# Refining an antibody Fv against a Bacillus DUF2922 protein

The surface at stake here is a helix, the loop that follows it, and parts of the neighboring strands and loops. The helix mixes small and hydrophobic side chains with acidic ones, and the loop after it is rich in serine. This surface belongs to a DUF2922 domain-containing protein from Bacillus piscicola, and the sequence shown may be just one domain of it. The binder is an antibody Fv of 225 residues.

Target: MPEKTLEMRFVNEEKRIVTIRLPSPKENITSQEVSAAMDELLTHSVFSGSASVLASKEGARIVSRAVDPIPLS

Starting design: VH: EVQLVESGGGLVQPGGSLRLSCAASGYTFGAPGINWVRQAPGKGLEWMGWIMYVLDFYIYADSVKGRFTFSLDTSKSTAYLQMNSLRAEDTAVYYCARLKHKEKSAYWGQGTLVTVSS VL: DIQMTQSPSSLSASVGDRVTITCKASQNISKKLAWYQQKPGKAPKALIYSSNKLFSGVPYRFSGSGSGTDFTLTISSLQPEDFATYYCQQYQSEPSTFGQGTKVEIK

Predicted starting complex, target first:
């Protein structure tokens, strides 16, 4: 049962990469859904802080982590 | 022919509750967020919040946080606004809106009136 | 919260006039500004997003400009159907906020 994280990468107005991580994304999330969601995040500056605003999409990925325990006698 | 239709408005007493609906048609229901905006009689527009179900994002304006709850039923392509602990100052026409800047498109419902009065 | 201040509050103009409405933000909002038109008893209609980009179907007599804190909506040749109240909206920071509106009356 791999643990999954959606990573959404953006370029901000200072030309720096900003990654937003969403643990346990919905099953079967599509690239079209992720791209549309990232466009909405660019429209809404919910992630503004002391850094400049998000300017563009850089990329996205699903990161899976699987742990196979080794039994010890 | 994208359409948004609000419903569920009416007269309610202070302290009461009401649930508004925003039914969407004419497009595949997807990631785009739904904005809720209200307008008190004779006043300007007030943004109340935004929801995007794909990422489970909910942003509420401070004026309604804790009293109003957004939800979504994707099987019905319908967004809901649950309003609790209503006050006279919540009297307004309530709109839902979907804005897609990259497609140069914007959709507003016709609005539904909520009157909070004794 | 970012305050949006529109000027003027109201104006009267003749058909064919050039009309200019301004909107000032209390903080830098880059180009994250939209303009809306609202006629009495109707829902708002979106005109402009990103300061200067028209939504589909909006007549070319409408234009926008500005970045940072100072923004302008211009109607190059006012038509009788342009009688309405106009609102600006910033969507740079939550909560998103609207200006108080500018009522345009046709003489």
């Amino acid at each position: 049962m791999p643990e999954k994280t959606l990573e959404m990468r953006f370029v901000n107005e200072e030309k720096r990469i900003v990654t937003i991580r969403l643990p346990s994304p919905k099953e079967n999330i599509t690239s079209q859904e992720v791209s549309a969601a990232m466009d909405e995040l660019l429209t809404h500056s919910v992630f503004s802080g002391s850094a400049s605003v998000l300017a563009s999409k850089e990329g996205a990925r699903i990161v899976s982590r699987a742990v196979d325990p080794i039994p010890l006698s | 022919e994208v359409q948004l239709v609000e419903s569920g408005g009416g007269l309610v007493q202070p302290g009461g509750s009401l649930r508004l609906s925003c039914a969407a048609s004419g497009y595949t229901f997807g990631a785009p967020g739904i904005n809720w905006v209200r307008q008190a009689p004779g006043k300007g527009l007030e943004w109340m919040g935004w929801i995007m179900y794909v990422l489970d994002f909910y942003i509420y304006a401070d004026s309604v946080k804790g009293r109003f709850t957004f939800s979504l039923d994707t099987s019905k392509s319908t967004a809901y606004l649950q309003m609790n602990s209503l006050r006279a100052e919540d009297t307004a026409v309530y709109y839902c809106a979907r804005l897609k800047h990259k497609e140069k498109s914007a959709y507003w419902g016709q609005g539904t009136l909520v009157t909070v009065s004794s | 919260d970012i305050q949006m201040t529109q000027s003027p509050s109201s104006l009267s103009a003749s058909v064919g006039d050039r009309v200019t409405i301004t909107c000032k933000a209390s903080q830098n909002i880059s180009k994250k500004l939209a303009w809306y038109q609202q006629k009495p008893g109707k829902a708002p209609k979106a005109l402009i997003y990103s300061s200067n980009k028209l939504f589909s179907g909006v007549p070319y007599r409408f234009s926008g400009s500005g970045s940072g804190t100072d923004f302008t909506l211009t109607i190059s040749s006012l038509q009788p159907e342009d009688f309405a109240t106009y609102y600006c909206q910033q969507y740079q920071s939550e909560p998103s906020t609207f200006g108080q509106g500018t009522k345009v009356e046709i003489k």

All structures and binding outcomes described here are computed, not measured.

Binder residues carry the prefix H: for the heavy chain or L: for the light chain, while unprefixed residues, such as H44 or L22, belong to the target. Numbering runs sequentially along each chain and follows no antibody convention. Each variant is built on the current lead, the best design so far, and compared with it. The starting design, which has no reliably predicted position on the target, is the first lead.

## 1. H:L99H

H:L99H, in CDR-H3, is predicted to be neutral. A hydrophobic leucine gives way to a polar ring that can form hydrogen bonds, but neither version of the binder is placed with confidence, so there are no contacts to interpret. The starting design remains the current lead.

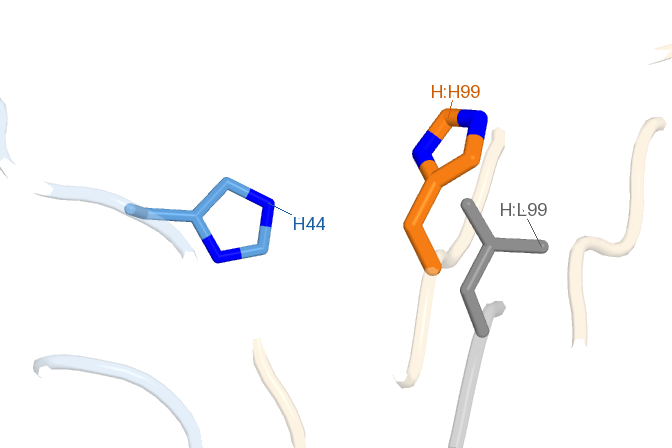
H:L99H beside target H44, with the old side chain in gray, the new one in orange and the target in blue, as in all the close-ups. These views use one predicted model apiece and draw its polar contacts as dashes; only those that persist from model to model count as bonds in the text.

## 2. H:F57Y

With H:F57Y, in CDR-H2, the variant comes out about level in the prediction. Tyrosine keeps the aromatic ring and adds a hydroxyl. The binding mode stays uncertain, leaving it unclear whether that hydroxyl finds a partner, and the edit is not kept.

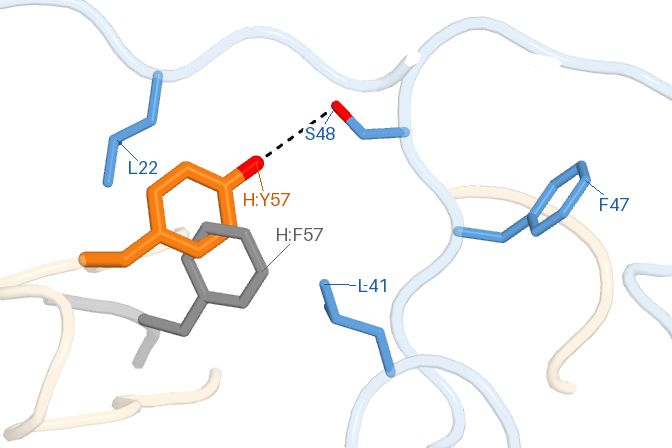
H:F57Y with target L22, L41, F47 and S48.

## 3. H:L55P + L:K32Y + L:S93I

The combination H:L55P + L:K32Y + L:S93I underperforms in silico. Proline restricts the CDR-H2 backbone, tyrosine removes a positive charge from CDR-L1, and isoleucine replaces a small polar side chain in CDR-L3. Any of these could be costly, and no dependable structure, before or after, points to one. All three are dropped.

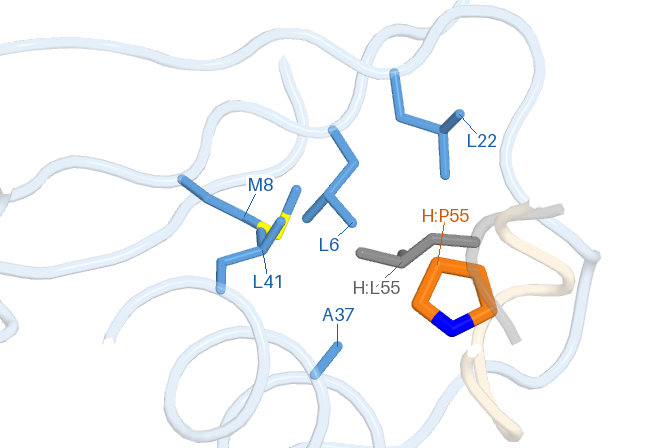
H:L55P with target L6, M8, L22, A37 and L41.

## 4. H:N35Y + L:Q92E

H:N35Y + L:Q92E is predicted to diminish binding. The first edit adds bulk in CDR-H1, and the second puts a negative charge in CDR-L3. Placement on the target is still unresolved, so contacts cannot explain the loss or divide it between the edits. The current lead is unchanged.

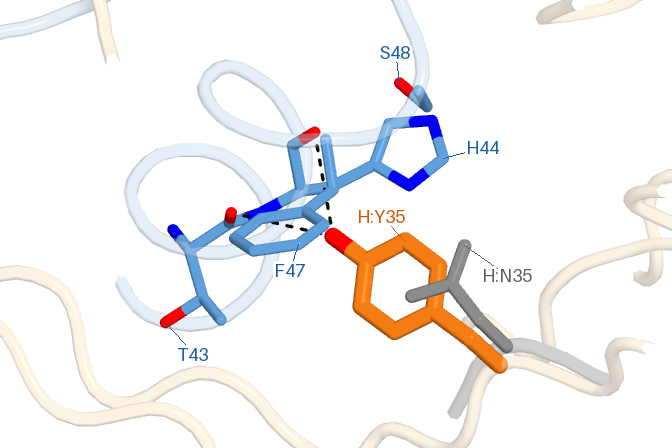
H:N35Y, with the old binder laid onto the new pose, near target T43, H44, F47 and S48.

## 5. H:A31V + L:Q92Y + L:E94Q

The variant carrying H:A31V + L:Q92Y + L:E94Q outperforms the current lead in silico. It also settles into a defined position. In CDR-H1, H:V31 rests against A36 of the target helix. In CDR-L3, the ring of L:Y92 lies against V53, while L:Q94 only grazes loop residues S45 through S48.

The larger nonpolar surfaces at H:31 and L:92 plausibly give the binder footholds on separate parts of the site, and losing the charge at L:94 may ease its approach to the loop. No edit is tested alone, so the credit belongs to the set. All three enter the new lead.

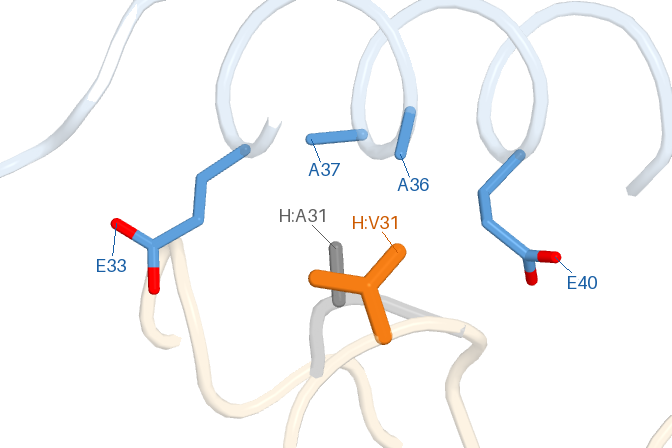
H:A31V with target E33, A36, A37 and E40.

## 6. L:S96Y

L:S96Y, in CDR-L3, makes no appreciable difference to predicted binding. The serine has no persistent contact with the target, whereas the tyrosine reaches H44 and hydrogen bonds to the S45 backbone. L:Y92 also gains a hydrogen bond to the S50 backbone. These additions look helpful, and the contacts do not reveal why they bring no net gain. The current lead keeps its serine.

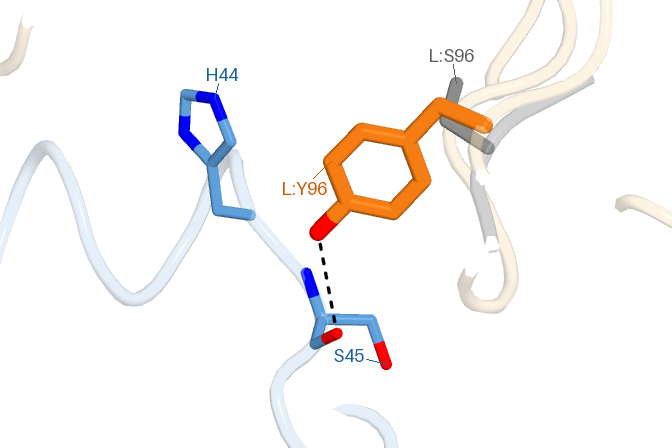
L:S96Y with target H44 and S45.

## 7. H:M52L

The calculation neither favors nor disfavors H:M52L, in CDR-H2. Methionine lies against A37 and E40 on the helix, and leucine keeps those contacts while also touching L41. The two hydrophobic side chains are similar in size and appear to fill this spot about equally well. Methionine stays.

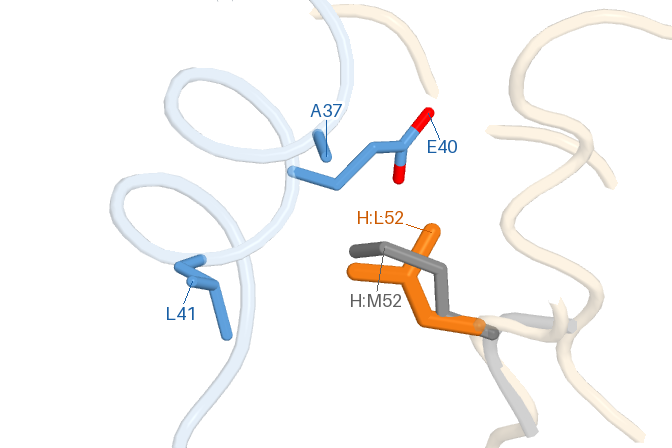
H:M52L with target A37, E40 and L41.

## 8. L:S96G

L:S96G is predicted to be deleterious. Although the serine makes no lasting target contact, the binder can no longer be placed reliably once it becomes glycine. The cause may be indirect: glycine allows more backbone freedom and could loosen CDR-L3. The edit is discarded.

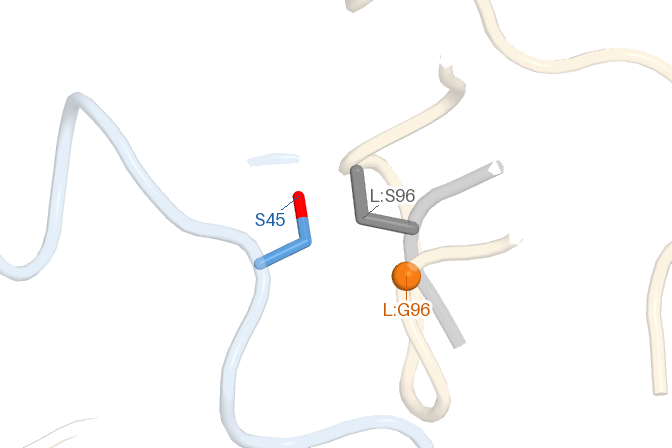
L:S96G with target S45.

## 9. H:G33V

H:G33V, in CDR-H1, is predicted to boost binding. Glycine offers only a backbone hydrogen bond to E40, and valine trades this for packing against E40 and H44. Further contacts appear elsewhere: H:N35 hydrogen bonds to H44, H:W50 hydrogen bonds to the S45 backbone, and H:D56 forms a salt bridge with K26.

A compact branched side chain probably fills space beside the helix and helps seat the neighboring heavy-chain residues. The variant becomes the current lead.

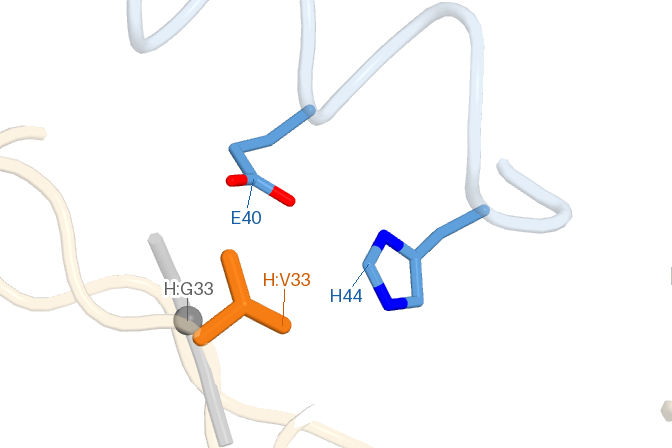
H:G33V with target E40 and H44.

## 10. H:P32A

H:P32A, one position earlier in CDR-H1, comes out ahead in the prediction. Neither proline nor alanine holds a contact with the target, so the visible changes lie elsewhere. H:W50 now meets L41 and V46, and L:Y92 meets S50, while L:Q94 loses its packing against S48.

Removing proline's ring may let the loop adjust between the valines at H:31 and H:33, an example of how a residue could shape an interface without touching it. The alanine is carried forward.

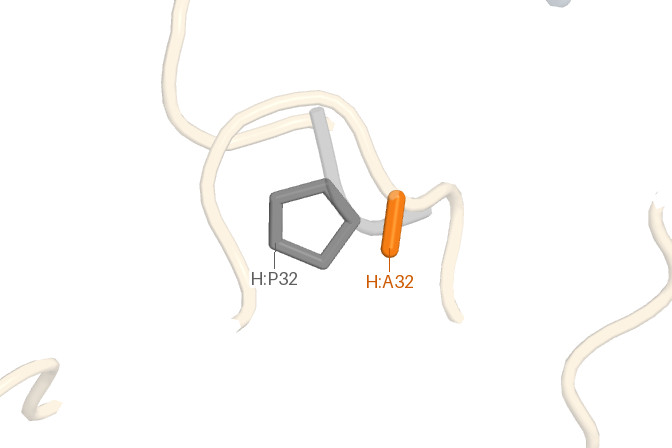
H:P32A, with no target residue close enough to be drawn.

## 11. L:S96Y

Applied to the current lead, L:S96Y is favored by the calculation. Serine only brushes S45, while the longer tyrosine hydrogen bonds to its backbone. L:Y92 gains a hydrogen bond from its own backbone to S45 and another to the backbone of A51, and H:R98 forms a salt bridge with E40. In exchange, H:W50 gives up its contact with L41 and its bond to S45, and H:K100 no longer rests against E40.

The same edit is neutral in variant 6, where it also bonds to S45. The two backgrounds differ only by H:G33V and H:P32A, which suggests that the altered CDR-H1 seats the binder in a way that lets the tyrosine pay off. A neutral edit can deserve another try after its surroundings change. L:Y96 joins the lead.

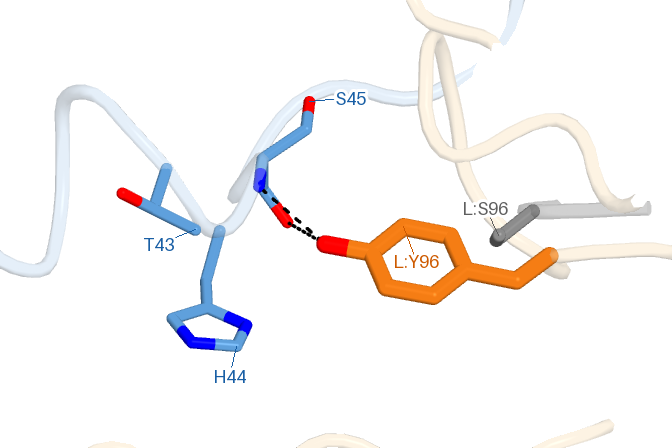
L:S96Y with target T43, H44 and S45.

## 12. L:Y96F

L:Y96F falls far behind in the prediction. Phenylalanine lacks only the hydroxyl, but it cannot hydrogen bond to the S45 backbone and makes just glancing contact there. Other CDR-L3 hydrogen bonds to the target backbone disappear too: L:Y92 to A51, L:S93 to G49 and L:Q94 to F47.

This edit isolates the hydroxyl and suggests that, in this lead, it helps hold CDR-L3 in register with the target loop, which the ring alone cannot do. Tyrosine is retained.

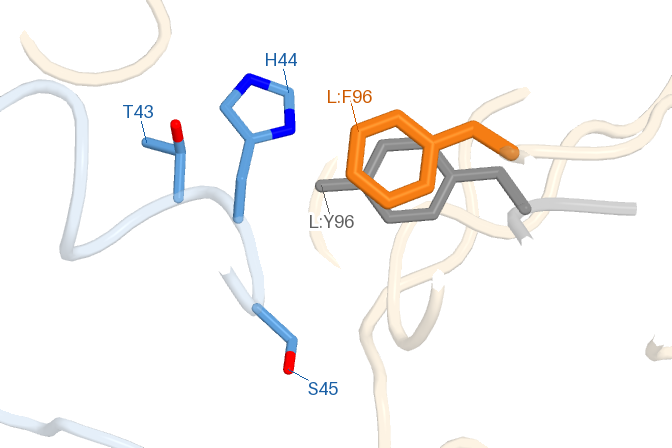
L:Y96F with target T43, H44 and S45.

## 13. H:F57L + L:K32R

Together, H:F57L + L:K32R are predicted to be beneficial. In CDR-H2, the smaller leucine keeps phenylalanine's hydrophobic contacts with L22 and L41 but no longer reaches V46. In CDR-L1, arginine preserves lysine's hydrogen bond to the L42 backbone and adds packing against V53.

Arginine's broad, flat tip can donate hydrogen bonds while lying against a nonpolar neighbor, and leucine may fit its patch more comfortably. Either could account for the gain, since they are not tested separately. Both pass into the current lead.

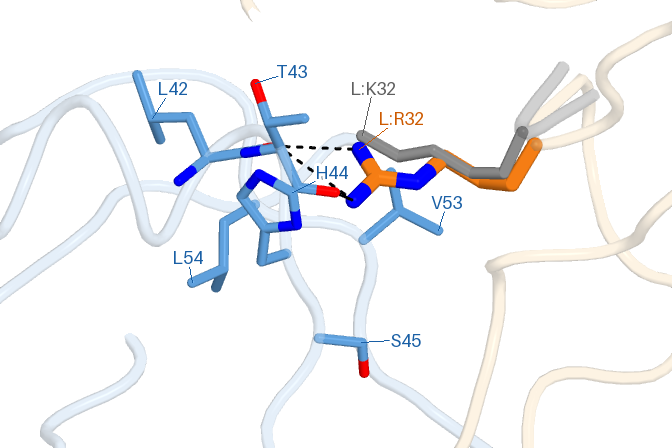
L:K32R with target L42, T43, H44, S45, V53 and L54.

## 14. L:S30Y

L:S30Y, in CDR-L1, performs on a par with the current lead in silico. Serine's hydrogen bond to E13 is replaced by ring packing against V53. Nearby, L:Y96 gains packing with S45 while L:S93 loses it with S48. The gains and losses seem to cancel, and the serine stays.

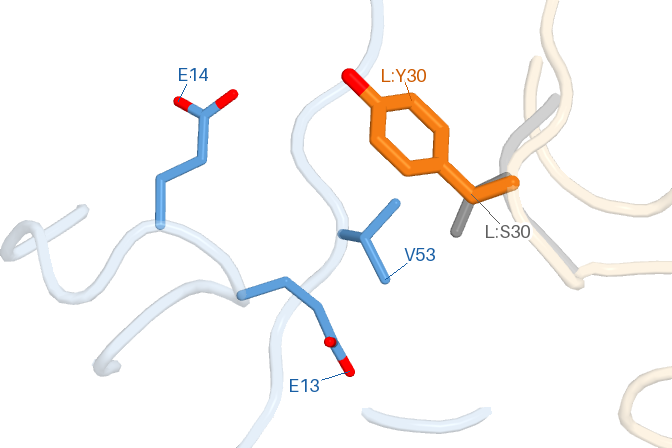
L:S30Y with target E13, E14 and V53.

## 15. H:L55R + L:S93N + L:Y96T

H:L55R + L:S93N + L:Y96T is strongly disfavored by the calculation, and the variant has no dependable binding mode. In the current lead, H:L55 sits among the nonpolar M8, L22 and A37, L:S93 touches S48 and hydrogen bonds to the G49 backbone, and L:Y96 bonds to the S45 backbone.

Arginine would bring a charge into a hydrophobic patch, asparagine may crowd the target loop, and threonine is probably too short to stand in for tyrosine. Their separate costs are unknown, and none is kept.

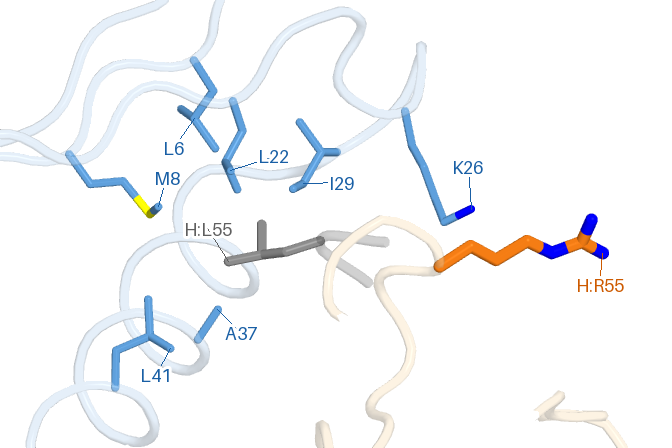
H:L55R, with the variant laid onto the earlier design's pose, among target L6, M8, L22, K26, I29, A37 and L41.

## The final design

Variant 13 is the best overall. It comes out far ahead of the starting design in the prediction and has a confidently modelled interface. It carries H:A31V + H:P32A + H:G33V + H:F57L in the heavy chain and L:K32R + L:Q92Y + L:E94Q + L:S96Y in the light chain.

Final design: VH: EVQLVESGGGLVQPGGSLRLSCAASGYTFGVAVINWVRQAPGKGLEWMGWIMYVLDLYIYADSVKGRFTFSLDTSKSTAYLQMNSLRAEDTAVYYCARLKHKEKSAYWGQGTLVTVSS VL: DIQMTQSPSSLSASVGDRVTITCKASQNISKRLAWYQQKPGKAPKALIYSSNKLFSGVPYRFSGSGSGTDFTLTISSLQPEDFATYYCQQYYSQPYTFGQGTKVEIK

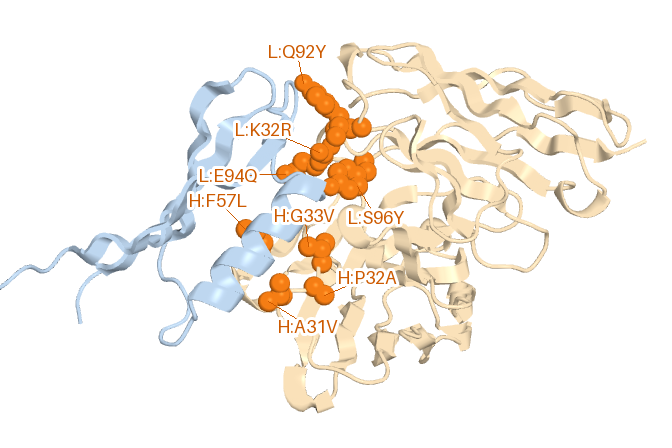
The whole final complex, with the target in pale blue, the binder in pale orange and the side chains that differ from the start as orange spheres.

## What this target wants from a binder

Along the helix and the adjacent strands, the predictions favor small to medium hydrophobic side chains. H:V31 and H:V33 follow the helix from E33 toward H44, methionine or leucine serves at H:52, and leucines at H:55 and H:57 cover the patch formed by M8, L22, A37 and L41. H:W50 and H:V54 extend this packing, and alanine is preferred to proline at the supporting position H:32. Charged residues meet opposite charges, with H:D56 pairing with K26 and H:K102 with D39.

Along the loop from S45 to A51, the predictions favor hydrogen bonds to the target backbone, supplied by L:Y92, L:S93, L:Q94 and L:Y96. The hydroxyl of L:Y96 has the clearest individual support, although tyrosine's advantage over serine appears only with the edited CDR-H1. Beside the loop, L:R32 bonds to the L42 backbone and joins L:Y92 against V53.

The calculations argue most directly against phenylalanine or glycine at L:96. Proline or arginine at H:55 and larger side chains at L:93 also look unpromising, though they are only tested alongside other edits.